# Fitting two helices to a dehydrogenase surface

How do you bind a surface where oily side chains sit right beside charged ones? Covering the first kind is usually favorable, but taking water from the second costs energy unless a partner replaces it. That is the problem posed by our target, a bacterial 3-hydroxyacyl-CoA dehydrogenase NAD binding domain-containing protein.

Here is the target: MKRVTGNLRSDVPSRGDPGMEVKTIAVIGAGTMGRGIAYAAAFGGFNTVLEDVSRHVLEQALAWIRQPFLGGVARGKVEASARDKALSLITTASTVEEAIRDADLIIEAVPEELEMKLELFTIFDRFGKAGAIFASNTSSLSITDFTDITVSRDRCIGMRFFNPLPKMKVIELVRTPHTSDETVAACREVARRMGKEVVVFNEAPGFIREKTAAKNA

And here is the starting minibinder, 68 residues long: MLEELLAELERLYERLQLMYYEYRNNDEDDDEDDEDGEEFEEEFNEEFDEVAEEYVEALLEFAEELNQ

Predicted structure:
């Protein structure tokens, strides 16, 4: 049965919640995963802010996104005008506070270090927009280990992408015991616009961590 | 059970990664204008998408079992 292609929101009213409509996405960390997530967000039509502390890393990420092999421009599968439009949606930032100022969804894609993620989620909670969703691409850490310190736990979620990002048509959403249905619904819509099918997991000990580590290694 | 589903997921994922790695190594040549290159890319995309659909179906089944 095919449930993942349509808007699966017909029996759950979600009208008029501006905090859950995502228009601007901040991607924190411009490494291999972060630049691919920014690519997917821009092609999904989102205003996208890509952040890294290193200007050089940001420049490399943008150069990577511009390459014709991404999206098939060189072979006519994607028009150059569509790529140029997507690129016009990407801006960069050198500080986290700048990147998240207007973001409705913040996707954290920094290295798998718990203390670094704790610091970032504290910044998200303190300086992010009211109603912003805090997502992590983590593959090896429990989401609750760095999101339970926030006052925004109902808006925290795992949002795991897979290499090769342009070709993998699936993402995993990992909900914590606190993640609201509205947060999940908003992230499903983001994924749909990115051309990604969604599989939702409840965070559970053992299985998720080991499977996730294998995928992102 | 869950262990079997996880093993299937790992096998499918590894297959997808190997397919992409082999594609990247072949595509790194500068023969994008070659007609064989276009046919190879289309064949790769079709095969990759088939395996990816199997992966998604298995992932959905695994999630249903795990979330119960």
């Amino acid at each position: 049965m095919k449930r993942v292609t349509g808007n699966l929101r017909s029996d759950v009213p979600s009208r008029g919640d501006p905090g859950m409509e995502v228009k601007t996405i901040a991607v924190i960390g411009a490494g291999t995963m972060g630049r691919g997530i920014a690519y997917a967000a821009a092609f999904g039509g989102f205003n996208t802010v890509l952040e890294d502390v290193s200007r050089h890393v940001l420049e490399q990420a943008l150069a990577w996104i511009r390459q014709p092999f991404l999206g098939g421009v060189a072979r006519g599968k994607v028009e150059a005008s569509a790529r140029d439009k997507a690129l016009s949606l990407i801006t960069t930032a050198s500080t986290v506070e700048e990147a998240i100022r207007d973001a409705d969804l913040i996707i954290e894609a920094v290295p798998e270090e718990l203390e670094m993620k704790l610091e970032l989620f504290t910044i998200f909670d303190r300086f992010g927009k009211a109603g912003a969703i805090f997502a992590s691409n983590t593959s090896s850490l429990s989401i609750t280990d760095f999101t339970d310190i926030t006052v925004s736990r109902d808006r925290c979620i795992g949002m795991r992408f897979f290499n090769p990002l342009p070709k993998m048509k699936v993402i995993e959403l990992v909900r914590t015991p606190h993640t609201s249905d509205e947060t999940v619904a908003a992230c499903r819509e983001v994924a749909r616009r990115m051309g990604k099918e969604v599989v939702v997991f409840n965070e559970a000990p053992g299985f998720i961590r080991e499977k996730t580590a294998a995928k992102n290694a | 059970m869950l262990e079997e589903l996880l093993a299937e997921l790992e096998r499918l994922y590894e297959r997808l990664q190997l397919m992409y790695y082999e594609y990247r190594n072949n595509d790194e040549d500068d023969d994008e204008d070659d007609e064989d290159g276009e046919e190879f890319e289309e064949e790769f995309n079709e095969e990759f998408d088939e395996v990816a659909e199997e992966y998604v179906e298995a992932l959905l089944e695994f999630a249903e079992e795990l979330n119960q």

Every structure and every effect on binding that I describe comes from a prediction model, not a laboratory measurement.

At the outset, the binder's first helix lies against target F162, P164, M168 and K211. Its second runs from target K167 across V170 and V199 to F201. Each candidate adds mutations to the best design so far.

## The face of the second helix

F48D/Y55K/F62E may render the binder far less potent at binding than the starting design, according to the prediction. Originally, binder F48 rests on target P164, K167 and M168, Y55 on target M168 and V170, and F62 on target F201. With charges replacing those rings, the binder cannot be placed reliably, plausibly because so much nonpolar cover is gone.

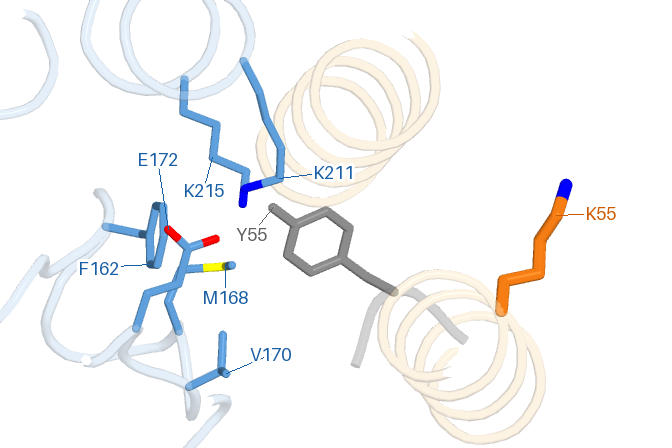
Y55K laid onto the earlier design's pose near target F162, M168 and V170, with the old side chain gray, the new one orange and target residues blue. Dashes in these pictures mark polar contacts in a single prediction; some don't hold up in repeat predictions, and the text doesn't count them.

The G37K/L60Q/A63N form is predicted to grip the target less tightly. Binder G37 has no lasting contact to lose, but L60 and A63 touch target V199 and F201. Polar amides may suit those greasy partners poorly, though there is no dependable bound structure to check.

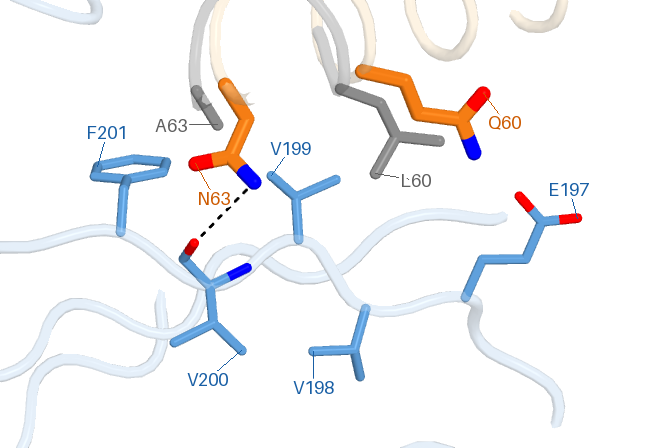
A63N and L60Q beside target V199, V200 and F201.

The N45W/A63V variant probably binds worse, the model suggests, and its placement is again uncertain. Tryptophan removes the amide that hydrogen-bonds to target K167, while valine adds a branch where alanine meets target F201. Either could be responsible.

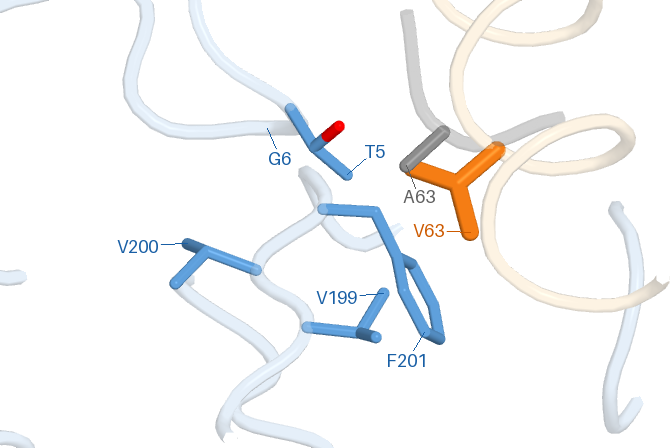
A63V with target V199, V200 and F201.

## Aromatic rings around target F162, P164 and M168

Put simply, Y20F/G37A/F62Y is expected to leave this binder sticking about as before. The binder shifts, with F20 keeping the contact to target P164 and adding V73. Binder Y62 sits on target F201 as phenylalanine does, and position 37 remains unengaged. We keep the starting design.

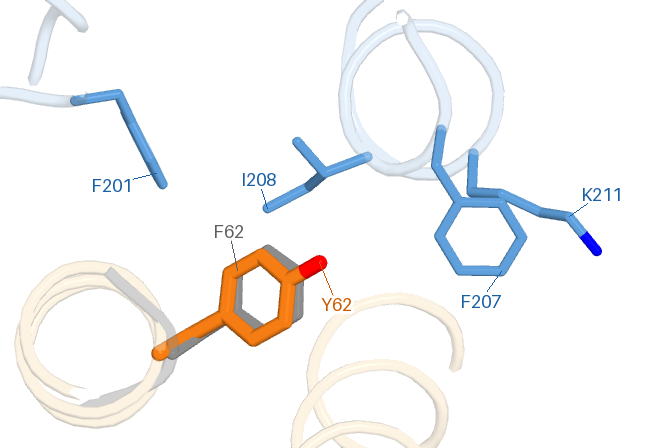
F62Y near target F201, F207 and K211.

The predicted consequence of Y13Q/N45Y is weakened binding. Binder Y13 lies against target F162 and K215 and hydrogen-bonds to the K215 backbone, while binder N45 bonds to target K167. Both sets of interactions are at risk, and no trustworthy complex emerges to tell us which matters.

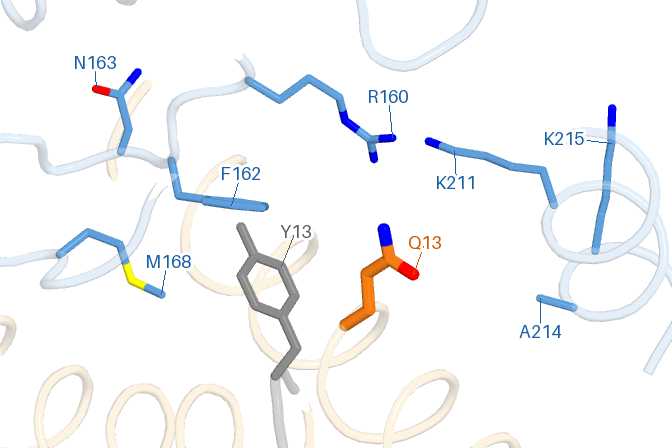
Y13Q among target F162, N163 and K215.

Relative to the best design so far, Y55F/F62Y makes a better predicted binder. Binder F55 keeps target M168 and V170 and adds F162, which binder L59 now reaches too. Y62 stays on target F201. My inference is that shedding the hydroxyl at 55 suits this nonpolar patch, although neither mutation is tested alone. We carry both forward.

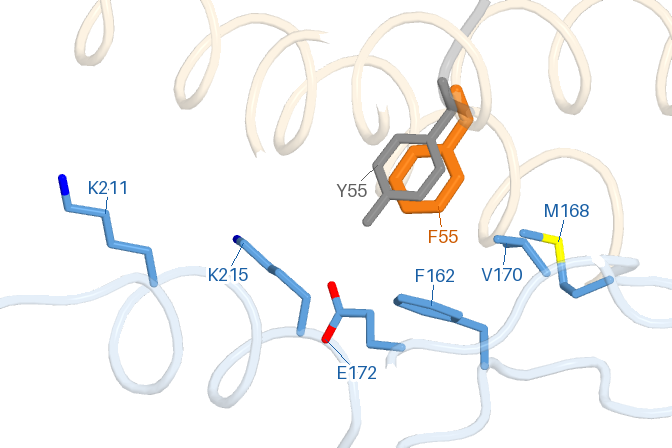
Y55F against target F162, M168 and V170.

E10D/F48D may leave the binder far less potent at binding, by the model's estimate. Binder position 10 only grazes the target with either side chain. Aspartate at 48, however, gives up the ring's hold on target P164, K167 and M168. The binder moves and finds some new contacts, but its F55 loses target V170 and its Q17 loses a hydrogen bond to target N163. Both candidates containing F48D fare badly, which points toward that ring.

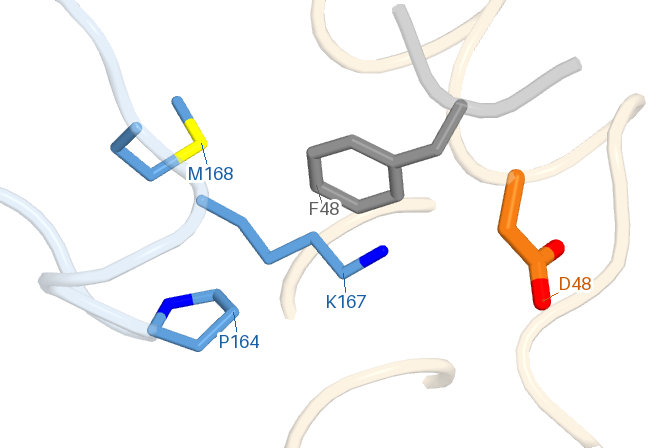
F48D beside target P164, K167 and M168.

## The binder's ends and the region around target F201

The L6Y/L66F form grips the target more tightly in the prediction. In the best design so far, binder L6 has no consistent partner; tyrosine reaches target K211 and T212 and hydrogen-bonds to the T212 backbone. Binder F66 spans target F201 and F207, where leucine meets only F201, and binder N67 settles against target F201 and N202. Larger rings seem to bridge gaps here, and both mutations stay.

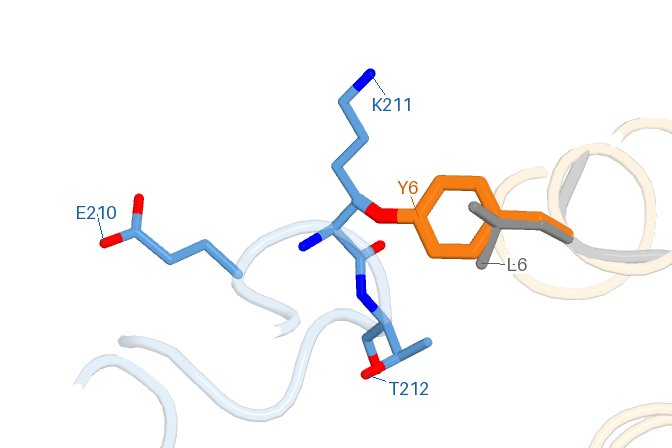
L6Y next to target E210, K211 and T212.

The L16R/L59F variant is predicted to bind far worse. Binder L16 covers target M168, and L59 nestles among target F162, V170, V199 and F201. The variant has no reliable placement, so I can only suggest that arginine brings charge onto a greasy spot, or that phenylalanine overfills a space suited to leucine.

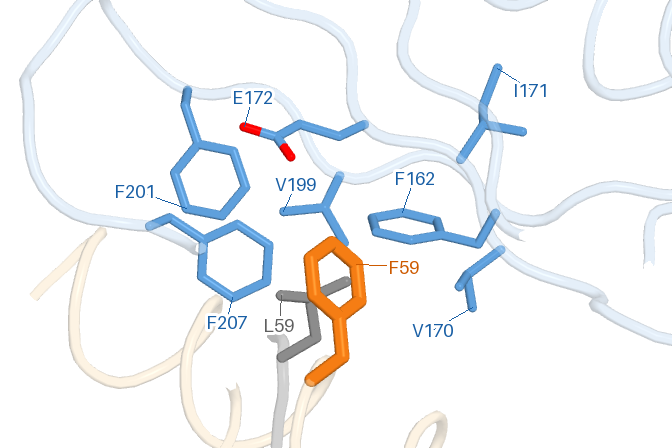
L59F surrounded by target F162, V170, V199 and F201.

Put simply, L9F/Y13W/A63I makes the modelled binder stick far less tightly. Yet each new side chain finds a partner. Binder F9 reaches target R209, where leucine has no regular contact. W13 touches target F162 and N163, though without tyrosine's current hydrogen bond to the N163 backbone, and I63 adds target V199 to F201. Meanwhile the binder shifts: its F55 leaves target V170, and its L59 leaves target F162 and F201. The added bulk may be prying the central packing apart.

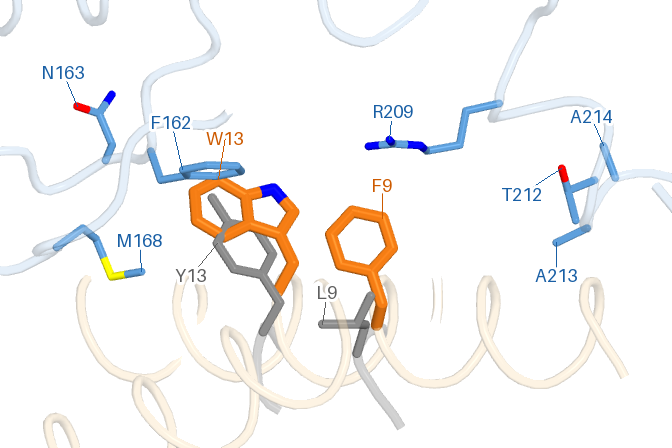
Y13W and L9F near target F162, N163 and R209.

## Along the target's strands

Compared with the best design so far, A52L/V56I/L60K gives a better binder, as computed. Binder L52 reaches target M168 and K169, which alanine does not. I56 keeps valine's contact with target V170 and adds E197. K60 trades leucine's contact with target V199 for a salt bridge to target E197. Fuller packing and charge pairing could both contribute, and we keep all three mutations.

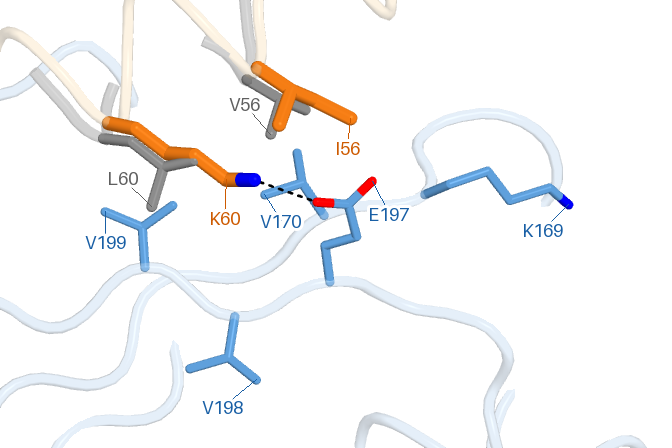
V56I and L60K alongside target V170, E197 and V199.

Relative to that design, F48Y/A63W makes a far poorer predicted binder. Position 48 slips from target K167 and M168 to P164, and W63 spreads over target V199 as well as F201. In the shifted complex, binder Y6, L16 and F55 lose target T212, M168 and F162, respectively. Every candidate enlarging A63 has lost ground, hinting at limited room, but each carries other mutations too.

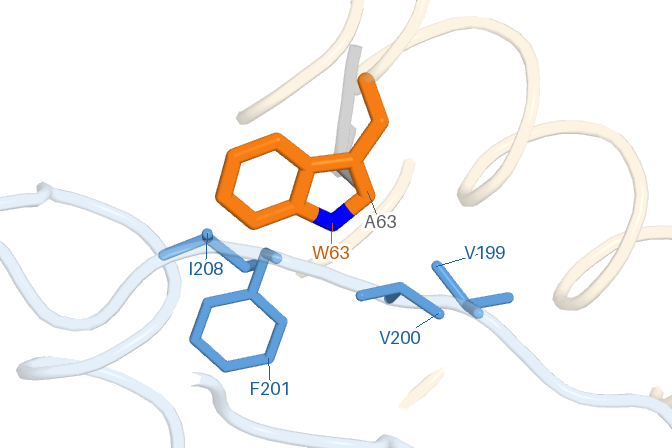
A63W near target V199, F201 and I208.

## The first helix and the periphery

Y13L/Y23F may leave the binder about equally potent at binding, the prediction says. Binder Y13 now touches target F162 and M168, and leucine retains only F162. Position 23 loses a glancing contact with target V73, and binder Y6 loses its packing against target T212. A ring at 13 thus appears dispensable, but we adopt neither mutation.

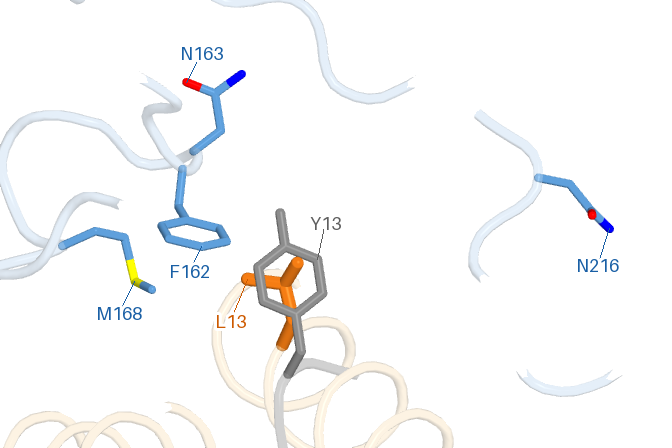
Y13L beside target F162, N163 and M168.

The E3L/E14A form is expected to grip the target about as tightly. Neither binder position engages the target steadily, before or after, which fits the result. Binder Y6 again comes away from target T212 without evident cost. The best design so far stands.

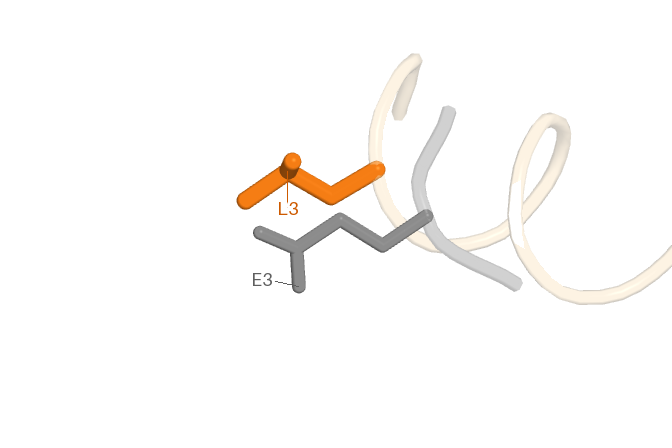
E3L, with no target residue close enough to be drawn.

The Y20W/E42R variant probably binds about equally, as modelled. Binder W20 keeps tyrosine's contact with target P164 and adds K167, while position 42 has no lasting partner with either charge. The contacts do not explain why the extra packing brings no gain, and neither mutation is kept.

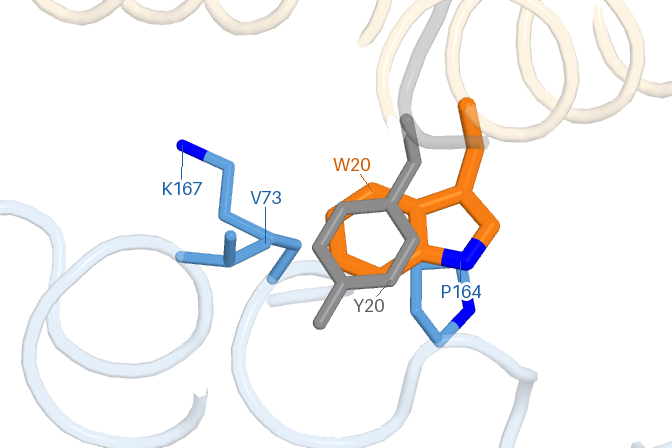
Y20W with target V73, P164 and K167.

## The whole interface

The best design overall carries L6Y/A52L/Y55F/V56I/L60K/F62Y/L66F. It is predicted to bind far better than the start, and its interface is modelled with confidence.

Here is its sequence: MLEELYAELERLYERLQLMYYEYRNNDEDDDEDDEDGEEFEEEFNEEFDEVLEEFIEALKEYAEEFNQ

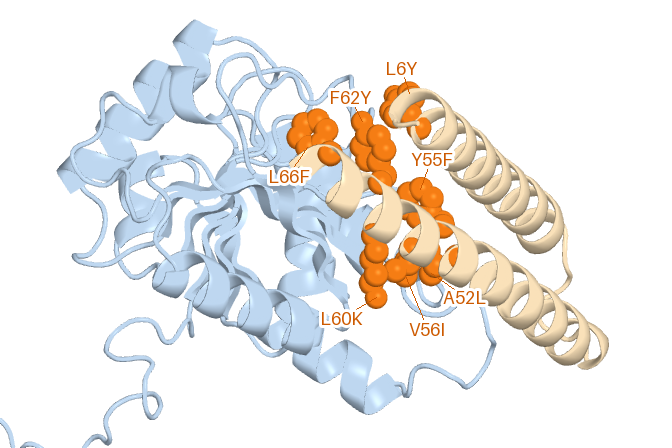
The final complex, with the target pale blue, the binder pale orange and side chains that differ from the start as orange spheres.

So what does this target want? The predictions favor a nonpolar center over target F162, M168, V170 and V199, supplied by binder L16, F48, L52, F55, I56 and L59, with tyrosine or leucine at 13. Toward the binder's ends they favor rings: Y62 and F66 on target F201, beside a small A63, and Y6 along the target loop around K211.

Around that center, the favored design answers polar groups with polar partners. Binder K60 pairs with target E197, D49 with target K167, and E41 with target R75. Binder Q17 and N67 hydrogen-bond to the target backbone, and N45 to target K167.

Because the mutations come in groups, the warnings are inferences: avoid charge at binder 16, 48, 55 and 62, and extra bulk at 59 and 63. The predictions favor larger side chains where they reach new surface while leaving the central packing in place.